The site on this target, an HTH cro/C1-type domain-containing protein from Methylobacterium, poses a mixed chemical problem. Leucine, valine and tryptophan side chains lie beside acidic and basic ones, so a binder has to cover greasy surface without stranding the charges nearby. The starting design is a 68-residue helical minibinder that meets the site mainly with its second and third helices.

Target: MSAASCISGPSSSPMFTASGNDMRKSGSSDTQGWVIEPQRWVAQWRQIHPVKAAQCVAEAINAPARTVEKWFSGEAKPSLDYVGPILNRYGLAFVVGAMANPVPWLDDLAREERKLKLLAERRAIDEMLAEDFRRASR

Starting binder: DEAEKLIKEIEKDFKEFEENEEEYDIGKLGSKIIKLLLNYFEDEKFRKKIEKFGKKLLKIIRKKIKSQ

Folding the sequences together gives this model.
Amino acid sequence: MSAASCISGPSSSPMFTASGNDMRKSGSSDTQGWVIEPQRWVAQWRQIHPVKAAQCVAEAINAPARTVEKWFSGEAKPSLDYVGPILNRYGLAFVVGAMANPVPWLDDLAREERKLKLLAERRAIDEMLAEDFRRASR
Amino acid sequence: DEAEKLIKEIEKDFKEFEENEEEYDIGKLGSKIIKLLLNYFEDEKFRKKIEKFGKKLLKIIRKKIKSQ
């Protein structure tokens, strides 16, 4: 029990979020609507990939399997470099799902973005089907 | 710094969207806003800017959904 863990927090606030060092959470009771809880991503990933979830995620976002396995075991947190690939593969709603208490506008944004993507995908499928029917009836 | 650079990129992207709504990738803009949020949410100065960007994007998405 050294006092060293108490001395560095304030002076490194801007870099604190970038480096992902949050050892101050030990003994912390702060629950902010902006805080990512990576275990929520793992829970969602297990539902999406019932079998070999860590391997499936590693392939989906092009990350080393051992790196992802450490996320699943709790030995490590995903670095922010992986947020982009995770967002691209699993969507904004998946990322927001890792927040304990997201602010309302963020929840709304995730929900509406998912709706917009689904509508776009349906239109693309409808367009492809219509084109196929036109070619077949020539 | 990195935060200010990203903010300028987001502002530029909103301008480009206003000039040509149909050719702009809204998902890319959302990714930049979320990256800014996750890296800088503890700084109150950036937090308010992030909320402003997010609410603006939300309006754009809602408008686009209505037009479909």

All structures and outcomes here are model predictions, and none has been checked by experiment. Each round mutates the best design so far, called the baseline, and is compared with it.

## Round 1: Four positions

Together, Gly30→Arg, Ile33→Leu, Phe41→Tyr and Glu51→Asp are expected to enhance affinity. On helix 2, where the old residues had no steady contact, Arg30 lies against target Leu87 and forms a salt bridge with Glu113, while Leu33 reaches target Trp105. Loop residue Tyr41 keeps target Trp34 and adds Val103. On helix 3, Asp51 hydrogen-bonds to the Trp105 that glutamate only packed against. The credit cannot be divided, and all four enter the baseline.

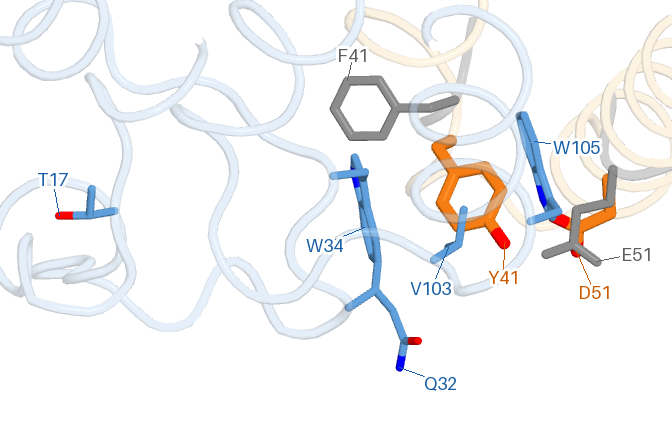
Phe41→Tyr and Glu51→Asp with target Trp34, Val103 and Trp105; close-ups show old side chains in gray, new ones in orange and target residues in blue. Only one of the repeated predictions is pictured each time, with dashes for its possible hydrogen bonds; some don't hold up in repeat predictions, and the text doesn't count them.

## Round 2: Another set of four

Combining Ile34→Gln, Tyr41→Lys, Leu58→Phe and Arg62→Tyr gives a far poorer predicted binder, and the set is dropped. The model cannot place it confidently, so the new contacts are unknown. Previously, binder Ile34 covered target Leu87 and Leu92, Tyr41 met Trp34 and Val103, Leu58 sat among Trp105, Asp108, Leu109 and Glu112, and Arg62 paired with those two acids. No single mutation can be blamed from this round.

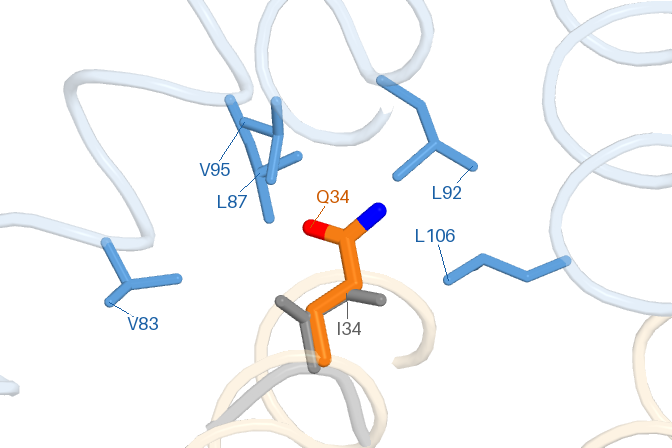
Ile34→Gln, laid onto the earlier pose, with target Val83, Leu87 and Leu92.

## Round 3: Position 35

Lys35→Met makes binding more likely, by the model, and is kept. Both side chains rest on target Val83 from helix 2. Methionine offers similar reach without a charge, which plausibly suits this nonpolar patch, even though binder Asn39 loses its packing on target Leu80.

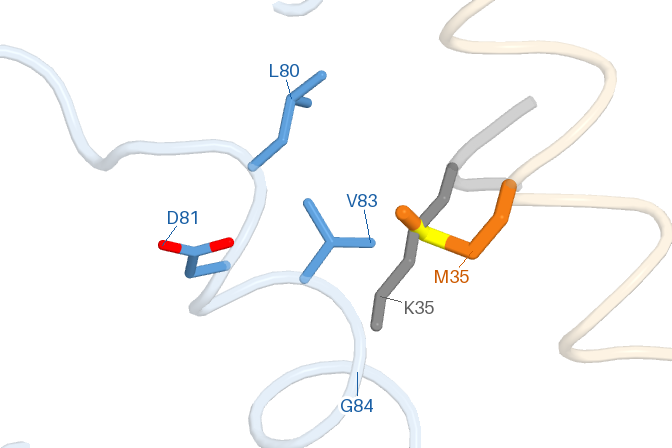
Lys35→Met with target Leu80 and Val83.

## Round 4: Position 30

Arg30→Asn is expected to reduce affinity, so arginine stays. Asparagine hydrogen-bonds to target Glu113 but gives up the salt bridge and the packing on Leu87 and Leu92. Arginine's length and charge appear to outweigh the contacts that binder Ile65 and Gln68 gain with target Leu119 and Arg123.

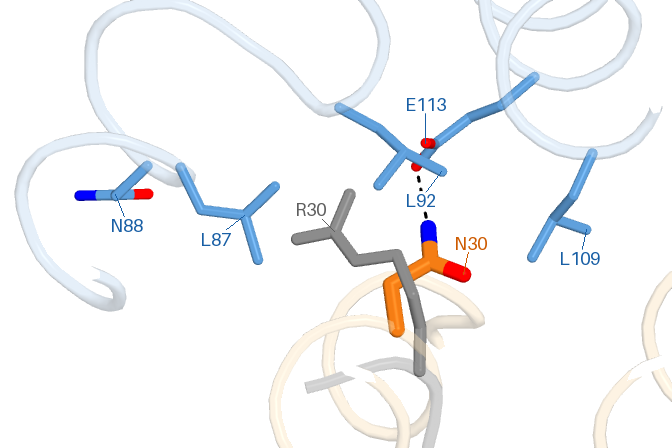
Arg30→Asn with target Leu87, Leu92 and Glu113.

## Round 5: Position 26

Ile26→Tyr yields a better predicted binder and joins the baseline. Isoleucine had no steady contact from this spot on helix 2, whereas tyrosine both packs against target Glu113 and hydrogen-bonds to it. A long ring with a polar tip seems well matched to that glutamate. Binder Arg30 and Gln68 also gain hydrogen bonds, to target Asn88 and Arg123 respectively.

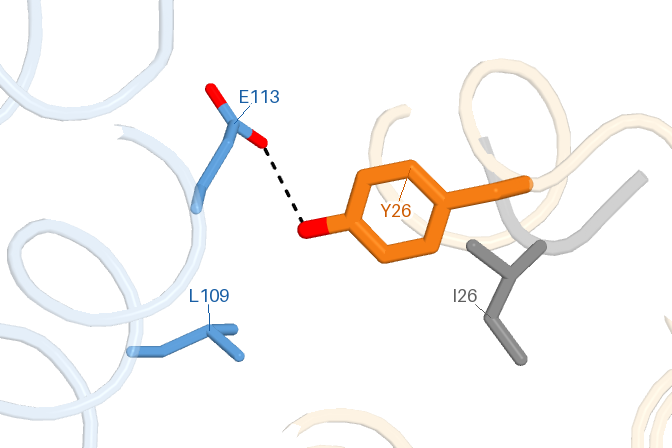
Ile26→Tyr with target Leu109 and Glu113.

## Round 6: Position 50

With Ile50→Leu, the model finds binding less likely, and isoleucine is retained. Leucine packs from helix 3 onto target Trp105, which isoleucine only grazed. However, binder Leu33 loses that same tryptophan and Met35 loses target Leu80, so the new contact may come at the expense of helix 2.

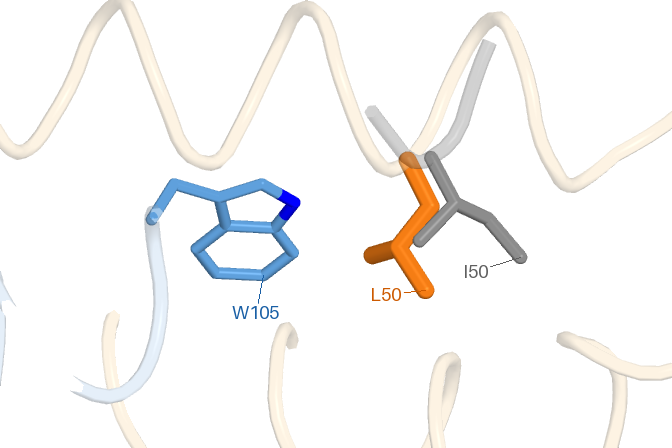
Ile50→Leu with target Trp105.

## Round 7: Position 41

Tyr41→Ala is expected to reduce affinity sharply and is discarded. Alanine still touches target Trp34 but cannot reach Val103. A large ring is probably needed to span these two loop residues, and added packing by binder Asn39 and Leu58 does not compensate.

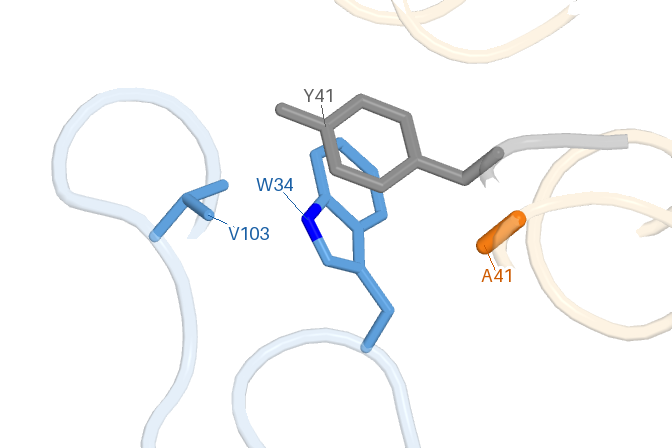
Tyr41→Ala with target Trp34 and Val103.

## Round 8: Position 57

A poorer predicted binder results from Leu57→Met, leaving the baseline unchanged. Either residue packs on target Leu109, so the local contact explains little. Farther along, binder Arg62 loses its salt bridge to target Asp108 and Gln68 its hydrogen bond to Arg123, perhaps because the more flexible methionine seats helix 3 differently.

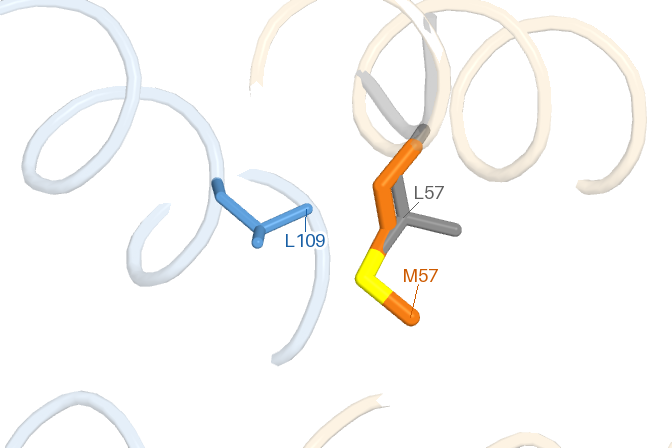
Leu57→Met with target Leu109.

## Round 9: Position 39

Asn39→Trp is far less likely to bind, by the model, and is rejected. Asparagine, on helix 2, only brushed target Leu80; tryptophan lands on Lys77 and Pro78, and the binder shifts. Its Leu37 gains target Met99, Val103 and Leu106, but its Leu38 loses Ile36 and Val83, and its Tyr41 loses Trp34. The bulky ring seems to pull established packing apart.

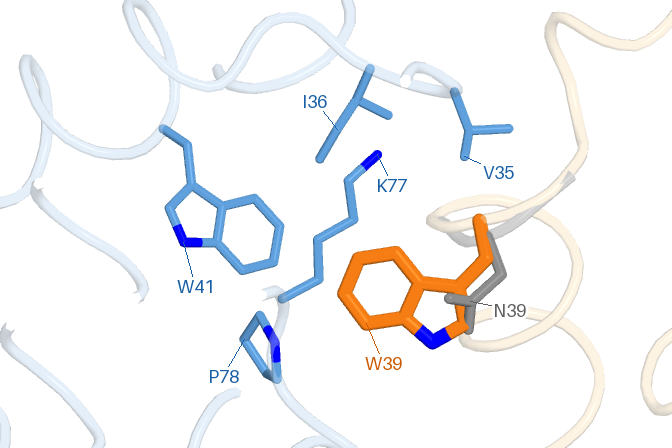
Asn39→Trp with target Ile36, Lys77 and Pro78, the old binder laid onto the new pose.

## Round 10: Position 26 again

Tyr26→Glu is expected to reduce affinity, so tyrosine remains. The packing and hydrogen bond to target Glu113 disappear, leaving only a faint touch on Leu116, and binder Arg30 loses its bond to target Asn88. Repulsion between the new glutamate and Glu113 may add to the cost.

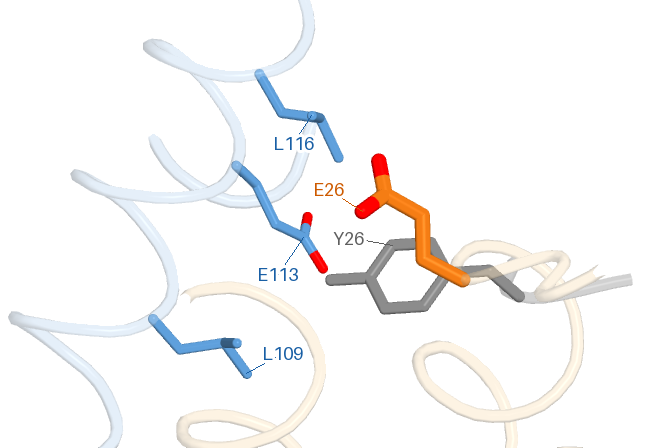
Tyr26→Glu with target Glu113 and Leu116.

## Round 11: Position 55

Lys55→Phe produces a much poorer predicted binder and is not kept. From helix 3, phenylalanine retains lysine's contact with target Trp105 and adds Pro104, while binder Ile61 loses target Leu109. These changes hardly account for so large a drop, though a rigid ring may fit badly here.

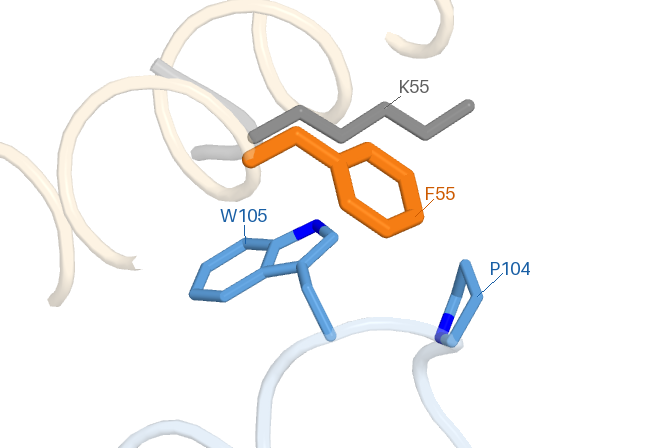
Lys55→Phe with target Pro104 and Trp105.

## Round 12: Position 62

On its own, Arg62→Tyr makes binding far less likely in the model, and arginine stays. Tyrosine still leans on target Glu112 but cannot replace the salt bridges from helix 3 to Asp108 and Glu112, and binder Tyr41 also loses target Trp34. This acidic pair evidently favors a positive partner. The mutation may have contributed to round 2's outcome, without clearing the other three.

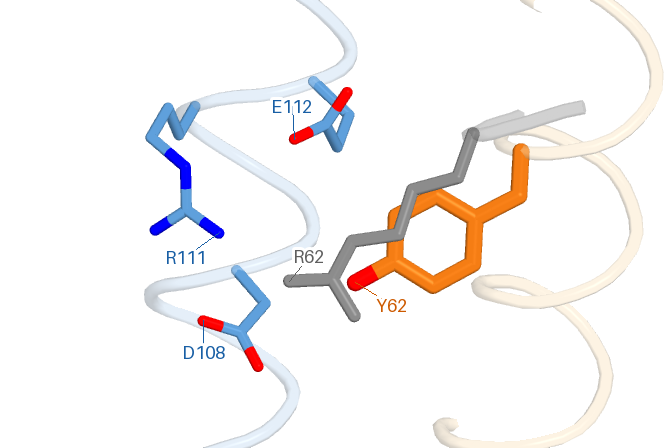
Arg62→Tyr with target Asp108 and Glu112.

## Round 13: Position 50 again

A large reduction in affinity is expected from Ile50→Gln, which is dropped. Both residues merely skim target Trp105, yet binder Tyr26, Tyr41 and Asp51 lose packing on target Glu113, Val103 and Trp105 respectively. Since leucine also disturbed other contacts, isoleucine's shape and nonpolar character may help hold the binder's own helices in place.

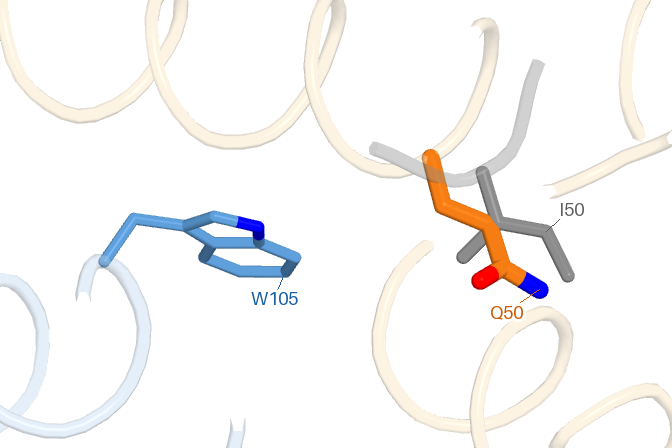
Ile50→Gln with target Trp105.

## Round 14: Position 31

Ser31→Asn is expected to enhance affinity and is carried forward. Serine, on helix 2, scarcely reached target Leu87; asparagine packs against it and hydrogen-bonds to Asn88. The longer polar side chain seems to suit this boundary between greasy and polar surface, despite lost packing by binder Asp51 and Ile61.

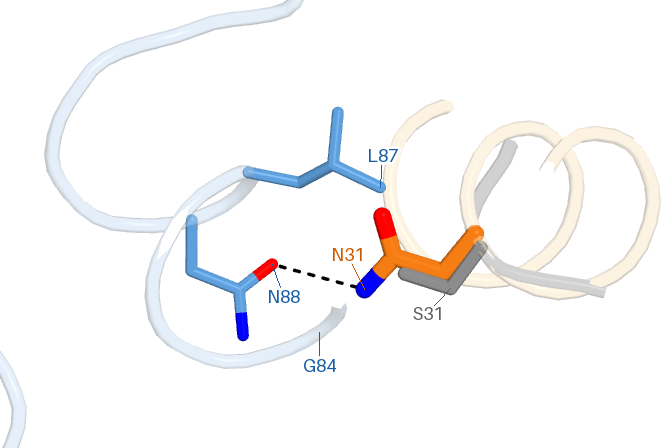
Ser31→Asn with target Leu87 and Asn88.

## Round 15: Position 55 again

Lys55→Glu leaves predicted affinity about the same, and the baseline keeps lysine. Contact with target Trp105 becomes marginal, while binder Ile61 regains target Leu109. Tolerance of either charge, but not phenylalanine, suggests that this position mainly needs a flexible polar residue.

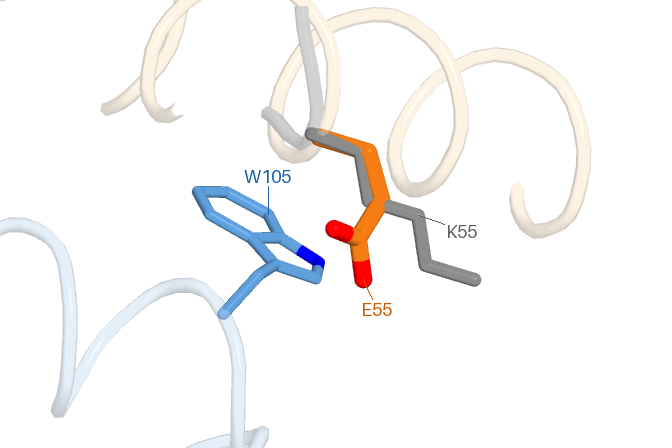
Lys55→Glu with target Trp105.

## Round 16: Position 30 again

Arg30→Ser makes a far poorer predicted binder and is set aside. Serine hydrogen-bonds to target Glu113, but the salt bridge, the bond to Asn88 and the packing on Leu87 and Leu92 all go. Binder Tyr26 also loses its hydrogen bond to Glu113. Like asparagine, serine appears too short to link these two target helices.

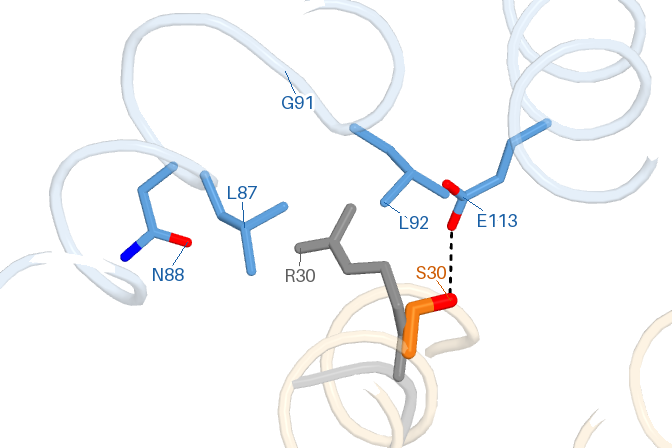
Arg30→Ser with target Leu87, Asn88, Leu92 and Glu113.

## The resulting design

The best design is the baseline from round 14, carrying Ile26→Tyr, Gly30→Arg, Ser31→Asn, Ile33→Leu, Lys35→Met, Phe41→Tyr and Glu51→Asp. It is a far better predicted binder than the start, with a confidently modelled interface.

Final binder: DEAEKLIKEIEKDFKEFEENEEEYDYGKLRNKLIMLLLNYYEDEKFRKKIDKFGKKLLKIIRKKIKSQ

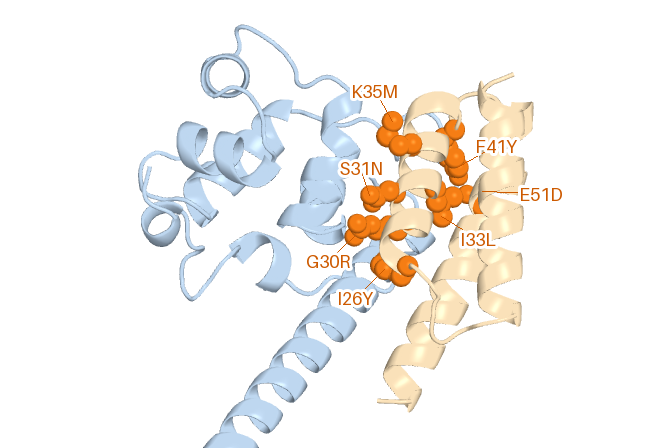
The final complex, with the target in pale blue, the binder in pale orange and side chains that differ from the start as orange spheres.

## What the target wants

The predictions favor nonpolar packing bordered by well-placed charges and hydrogen bonds. Binder Ile34, Met35 and Leu38 cover the patch formed by target Leu80, Val83, Leu87 and Leu92, while Leu33 and Leu37 meet target Trp105. Binder Leu57, Leu58, Ile61 and Ile65 follow the target helix from Trp105 to Leu119. Of these, only positions 35 and 57 were varied alone, favoring methionine and leucine respectively.

The clearest preferences are for arginine at binder position 30, linking the target's leucines to Glu113, arginine at 62 facing Asp108 and Glu112, and an aromatic ring at 41 spanning Trp34 and Val103. Tyrosine at 26 and asparagine at 31 are favored for combining packing with hydrogen bonds to target Glu113 and Asn88.

The model argues against short side chains at binder positions 30 and 41, an acid at 26, losing the charge at 62, and bulky aromatics at 39 or 55. It also favors keeping Ile50, although that residue hardly meets the target. A new contact is worth judging by what happens to the rest of the interface.